Q: The target is an HTH domain-containing protein from Morganellaceae, possibly one domain of it: MAIKLMVLGREGIFVALFTQQRLNQIFASILDEVVPQDELAKRFSVSTRTIRSDINEINALIQNYSAHILYERGHGYRLKVDDEALFAKLTQ

The starting design is a 68-residue minibinder: DVTPADIFRNFLRDLINLYIAFLQALKESKSKKDRKKITEAFISNLEKAVKTYERDMRDLALEEAERS

The two are predicted to dock like this:
Amino acid sequence: MAIKLMVLGREGIFVALFTQQRLNQIFASILDEVVPQDELAKRFSVSTRTIRSDINEINALIQNYSAHILYERGHGYRLKVDDEALFAKLTQ
Amino acid sequence: DVTPADIFRNFLRDLINLYIAFLQALKESKSKKDRKKITEAFISNLEKAVKTYERDMRDLALEEAERS
């Protein structure tokens, strides 16, 4: 179902996991840094409520790969990977 | 602050990009079966873009109500 397109991130992650481009771009933004909720909302011109919903949608997929995005109070969204080998399969 | 106009502009950009991708796919198509698949995908993606617009507008309205 998801279209596999190249998605540029800070470390060159190249697989489009989601049909909606905004989800791919949000995921790419948080791969290796903590990103404030307001920054994401501003970048994509959507409400912070939409950002929360988008993060939930991303988590619904990546939880199958032993990863999830956590909200760090006062800092923003961070990716936590519990099994690096399993998570790496997202790019394969 | 995000406005309804911002969300509408996101929607218009999505439509323009979908149409451009659609025309490019048609140009590269090799068969009538390819063109049918390309058209079906385009219609499906248009429907998804409308749903995204509706959800983003609803989320903006709910966020504004929470702040009130």

How does it sit?

A: Every structure and outcome here is predicted, not measured. On the binder's second helix, R55 forms salt bridges with target D54 and E57, D56 with target R22, and D59 and E66 with target R49. Binder E63 hydrogen-bonds to the backbone of target T48 and R49. Binder V2 and first-helix N10 meet the target around S45.

Q: Taking the best design so far as the parent, what does L18Y do?

A: It ranks lower. This first-helix leucine has no steady target contact, while tyrosine rests against target T19 and hydrogen-bonds to its backbone. The added contacts don't explain the decline.

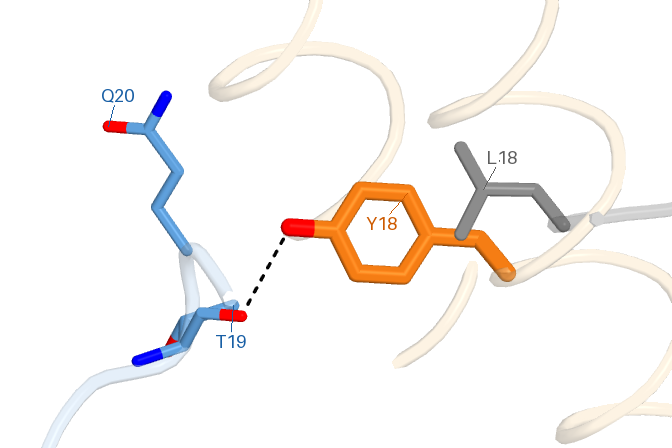
L18Y beside target T19 and Q20, with the old side chain gray, the new one orange and target residues blue. In every panel, a dashed line is a polar contact in that particular model; some don't hold up in repeat predictions, and the text doesn't count them.

Q: What about D6E+I7A+D59F?

A: Computed binding goes down sharply. Binder D6 and I7 only graze target S45, but D59 pairs with target R49 and hydrogen-bonds to T50. The mutant has no reliable pose. Losing that carboxylate is a plausible cause, though it isn't isolated.

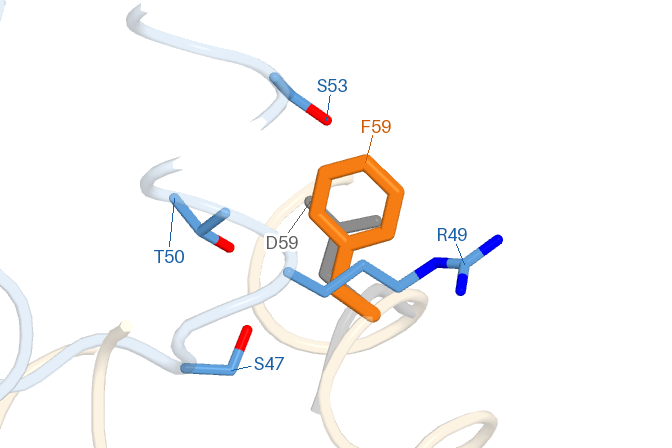
D59F laid onto the parent's pose, near target R49 and T50.

Q: And A49S?

A: It is predicted to be strongly deleterious. This second-helix alanine has no steady target partner, so contacts don't explain why the mutant cannot be placed with confidence.

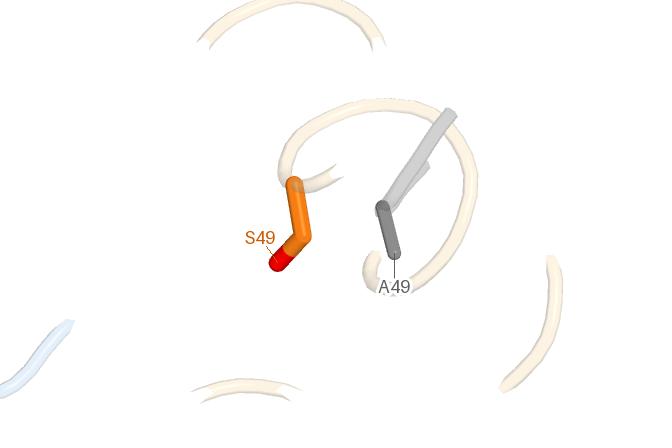
A49S, with no target residue close enough to draw.

Q: How does K48R+D56Y+E66V fare?

A: It underperforms badly in silico, with no dependable pose. Binder K48 has no stable contact to lose, but the other mutations remove acids paired with target R22 and R49, which may account for the drop.

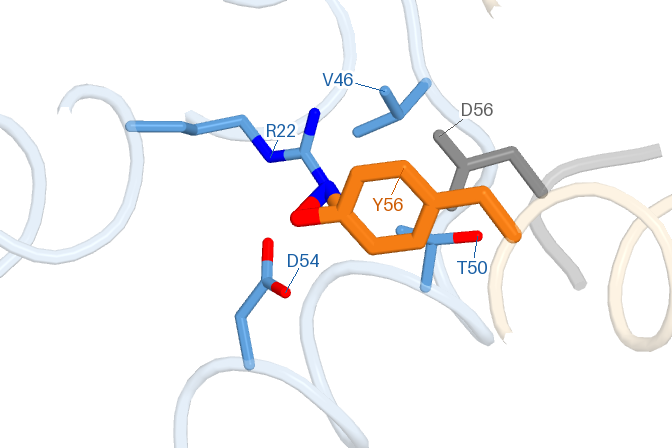
D56Y near target R22, V46, T50 and D54.

Q: What about S44I+N45M+K48V?

A: This is predicted to boost binding and becomes the parent. On the second helix, N45 only brushes target T19, whereas methionine packs against V7 and T19. Valine replaces an unengaged lysine and meets target T19 and Q20. Binder position 44 still makes no steady contact. The first helix also engages, with L18 and F22 against target L8 and A21 against target G9. Broader nonpolar packing probably helps, but no single mutation can take the credit.

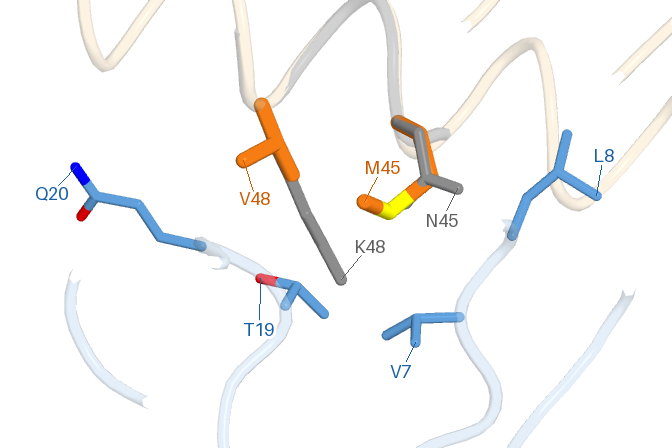
N45M+K48V near target V7, L8, T19 and Q20, with the old binder laid onto the new pose.

Q: And A21Y+M45K+D59E?

A: It is predicted to be neutral, so the parent stays. Tyrosine loses alanine's contact with target G9, and lysine only skims target T19 where methionine packed. Glutamate keeps the bridge to target R49 but not the hydrogen bond to T50. Packing around target L8 recedes while binder E66 gains some against target R49, perhaps compensating.

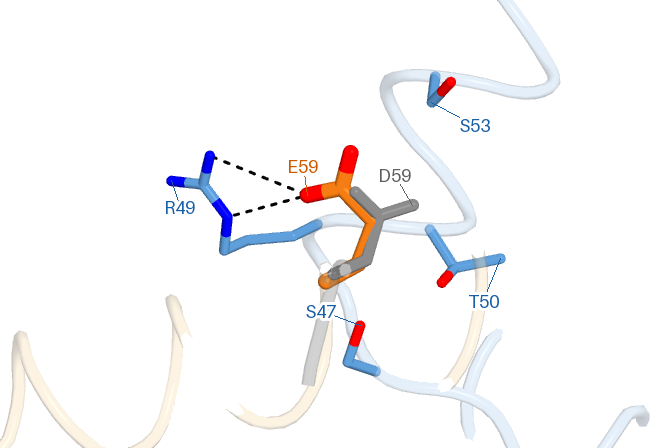
D59E near target S47, R49, T50 and S53.

Q: What does T52I do?

A: It ranks far lower. Both side chains lie against target Q20 from the second helix, but binder L18, A21 and F22 lose their hold on target L8 and G9. Swapping a hydroxyl for more bulk may shift the binder.

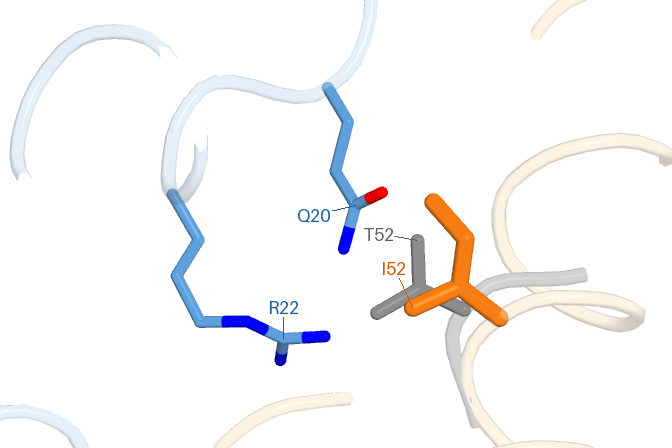
T52I beside target Q20 and R22.

Q: And K37E?

A: Computed binding is about unchanged, and K37 stays. Either side chain only grazes target I13, suggesting that charge at this second-helix position matters little in this parent.

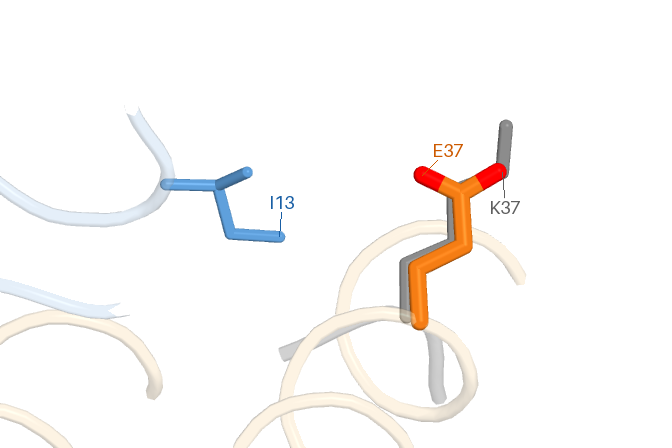
K37E beside target I13.

Q: How about D56Q+L62M+E63P?

A: It is predicted to diminish binding greatly, and the pose is uncertain. Glutamine lacks the charge that pairs with target R22, and methionine replaces a leucine lying against target R49. Proline cannot supply glutamate's hydrogen bonds to target T48 and R49, and may also distort the helix.

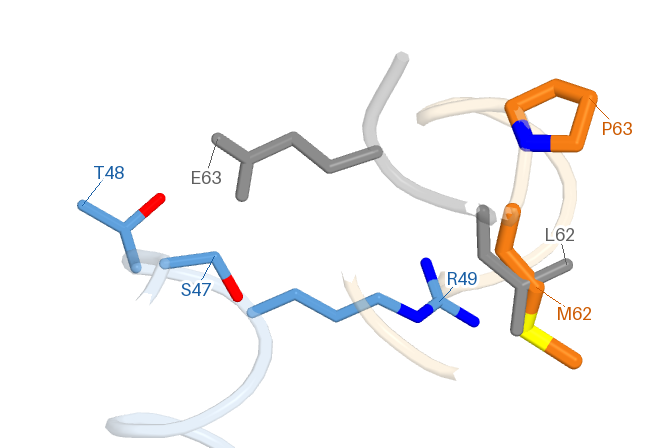
L62M+E63P laid onto the parent's pose, near target S47, T48 and R49.

Q: And A21R+R55F+L62F?

A: This ranks much lower, with no trustworthy placement. Arginine may be too large where alanine meets target G9. The phenylalanines remove a salt bridge to target E57 and replace the leucine against target R49. Any of these could contribute.

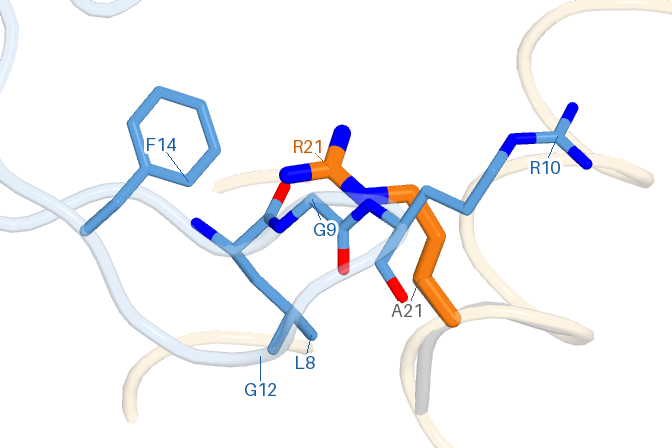
A21R laid onto the parent's pose, near target L8, G9 and R10.

Q: What does I38Y do?

A: It outperforms the parent in silico and is carried forward. Isoleucine on the second helix scarcely reaches target L8 and I13, while tyrosine packs against M6 and I13, its longer ring apparently spanning the gap. Binder N17, A25 and K37 gain contacts with target R10, I13 and M6 respectively, although binder M45 leaves target T19.

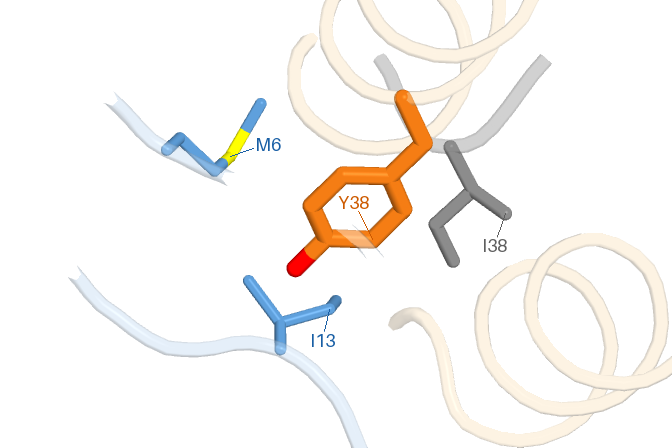
I38Y beside target M6 and I13.

Q: What about D56E+L60M+L62T?

A: Computed binding goes far down, and no clear pose emerges. Binder D56 pairs with target R22, L60 skims target S47, and L62 leans on target R49. Charge is preserved, so altered reach or packing may be responsible.

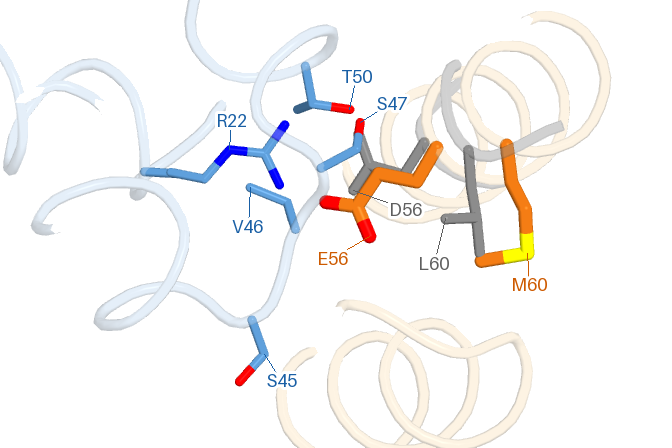
D56E+L60M laid onto the parent's pose, near target R22, V46 and S47.

Q: And Y38I+F42Y+A49S?

A: The mutant ranks far lower. Restoring isoleucine gives up the packing on target M6 and I13, and Y42 only brushes target L8, where phenylalanine packed. Binder position 49 remains unengaged. First-helix contacts with target L8, G9 and R10 are lost, though binder R55 gains a hydrogen bond to target Q20. Losing Y38 probably explains part of the fall.

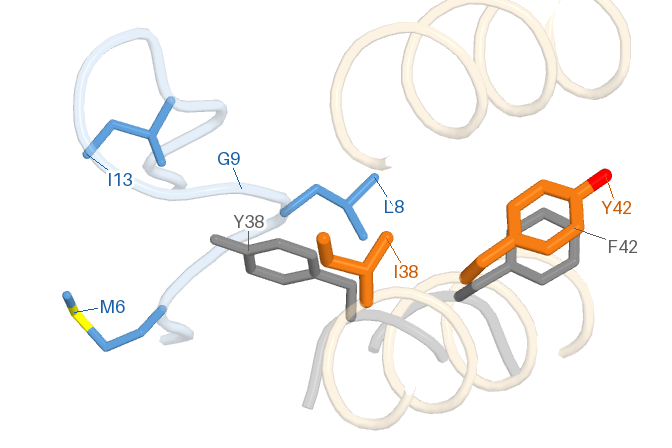
Y38I+F42Y near target M6, L8, G9 and I13.

Q: How does L18Y+S29A+F42Y fare?

A: It ranks about level and isn't kept. Both tyrosines preserve packing against target L8. Y18 also reaches target G9, while binder A21 loses both partners, perhaps an even trade. Position 29, in the binder's loop, has no steady contact either way.

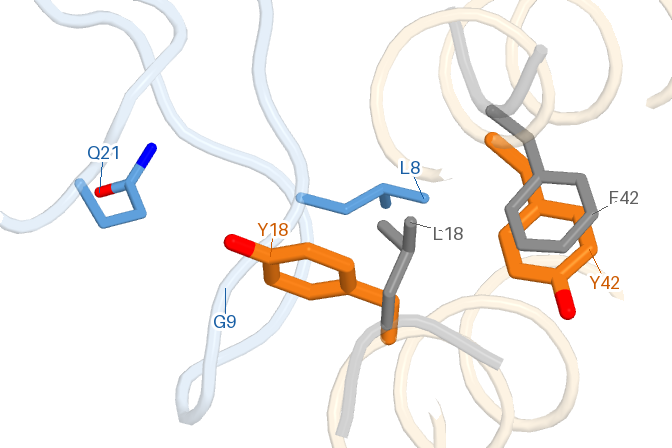
L18Y+F42Y near target L8, G9 and Q21.

Q: And D6L+A41V+D56E?

A: It is predicted to be highly deleterious, leaving the pose unresolved. Binder D6 and A41 lightly touch target S45 and M6 respectively, while D56 bridges to target R22. A second drop involving D56E hints that the acid's length matters, but neither mutant isolates it.

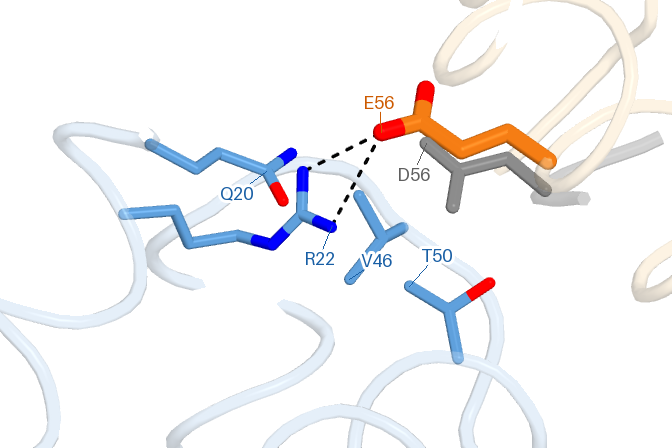
D56E near target Q20, R22, V46 and T50.

Q: What about I7P+Y38R+F42Y?

A: It underperforms by a wide margin in silico and cannot be placed reliably. The parent's residues pack against target V46, M6 and I13, and L8, in that order. Proline may disrupt the first helix, and arginine may suit the nonpolar patch poorly.

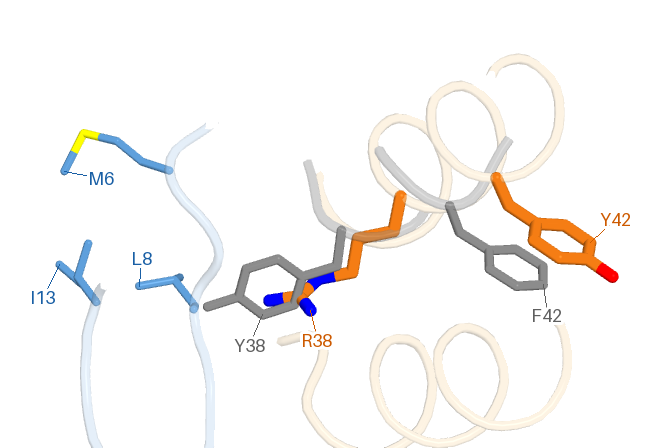
Y38R+F42Y near target M6, L8 and I13.

Q: What does D59W do?

A: It is predicted to diminish binding severely, with no convincing pose. A bulky, uncharged ring replaces the acid that engages target R49 and T50, suggesting that this site needs negative charge, modest size or both.

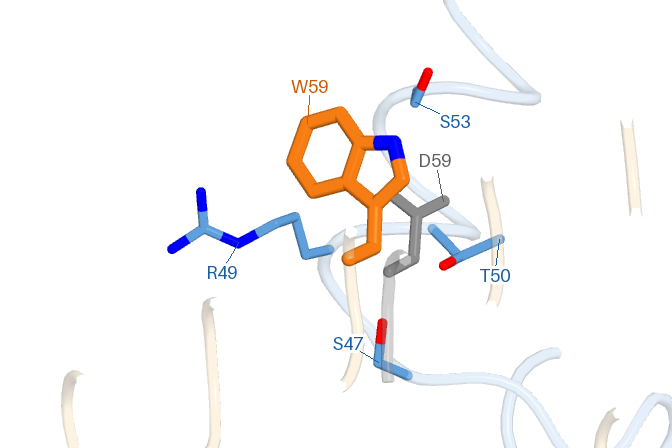
D59W near target S47, R49, T50 and S53.

Q: And A49S+M57S+D59E?

A: Computed binding goes up, and all three are kept. Binder positions 49 and 57 have no steady target contact before or after. E59 retains the packing on target R49 and T50 and the salt bridge, but loses the T50 hydrogen bond, while binder E63 gains packing against target R49. These contacts don't clearly explain the gain. A49S alone ranks far lower in the starting design, so context seems to matter.

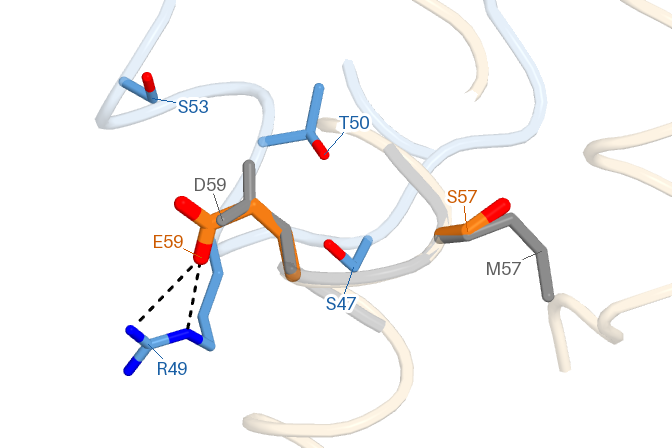
M57S+D59E with target S47, R49, T50 and S53.

Q: Which design is best overall?

A: That one, carrying I38Y+S44I+N45M+K48V+A49S+M57S+D59E. It ranks far higher than the start, and its predicted interface is confident.

Its sequence is: DVTPADIFRNFLRDLINLYIAFLQALKESKSKKDRKKYTEAFIIMLEVSVKTYERDSRELALEEAERS

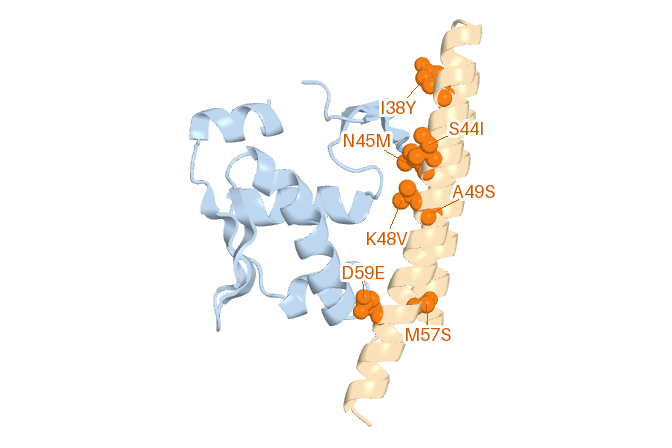
The final complex, with the target pale blue, the binder pale orange and side chains that differ from the start as orange spheres.

Q: What does this target want from a binder?

A: The predictions favor covering two regions. The polar one takes acids at binder 59 and 66 for target R49, aspartate at 56 for target R22, and arginine at 55 for target E57. Binder N10 and E63 hydrogen-bond to the target's backbone, with V2, I7 and L62 packing nearby.

The more nonpolar region, around target M6, V7, L8 and I13, favors tyrosine at binder 38, the only gain isolated to one mutation. Binder L18, F22, F42 and M45 supply hydrophobic packing, alongside small A21 and A25. Between the regions, binder V48 and T52 meet target Q20.

The predictions argue against large aromatics at binder 59 and isoleucine at 52. Less firmly, since these come in combinations, they discourage replacing D56, putting arginine at 21 or 38, and introducing proline into either helix.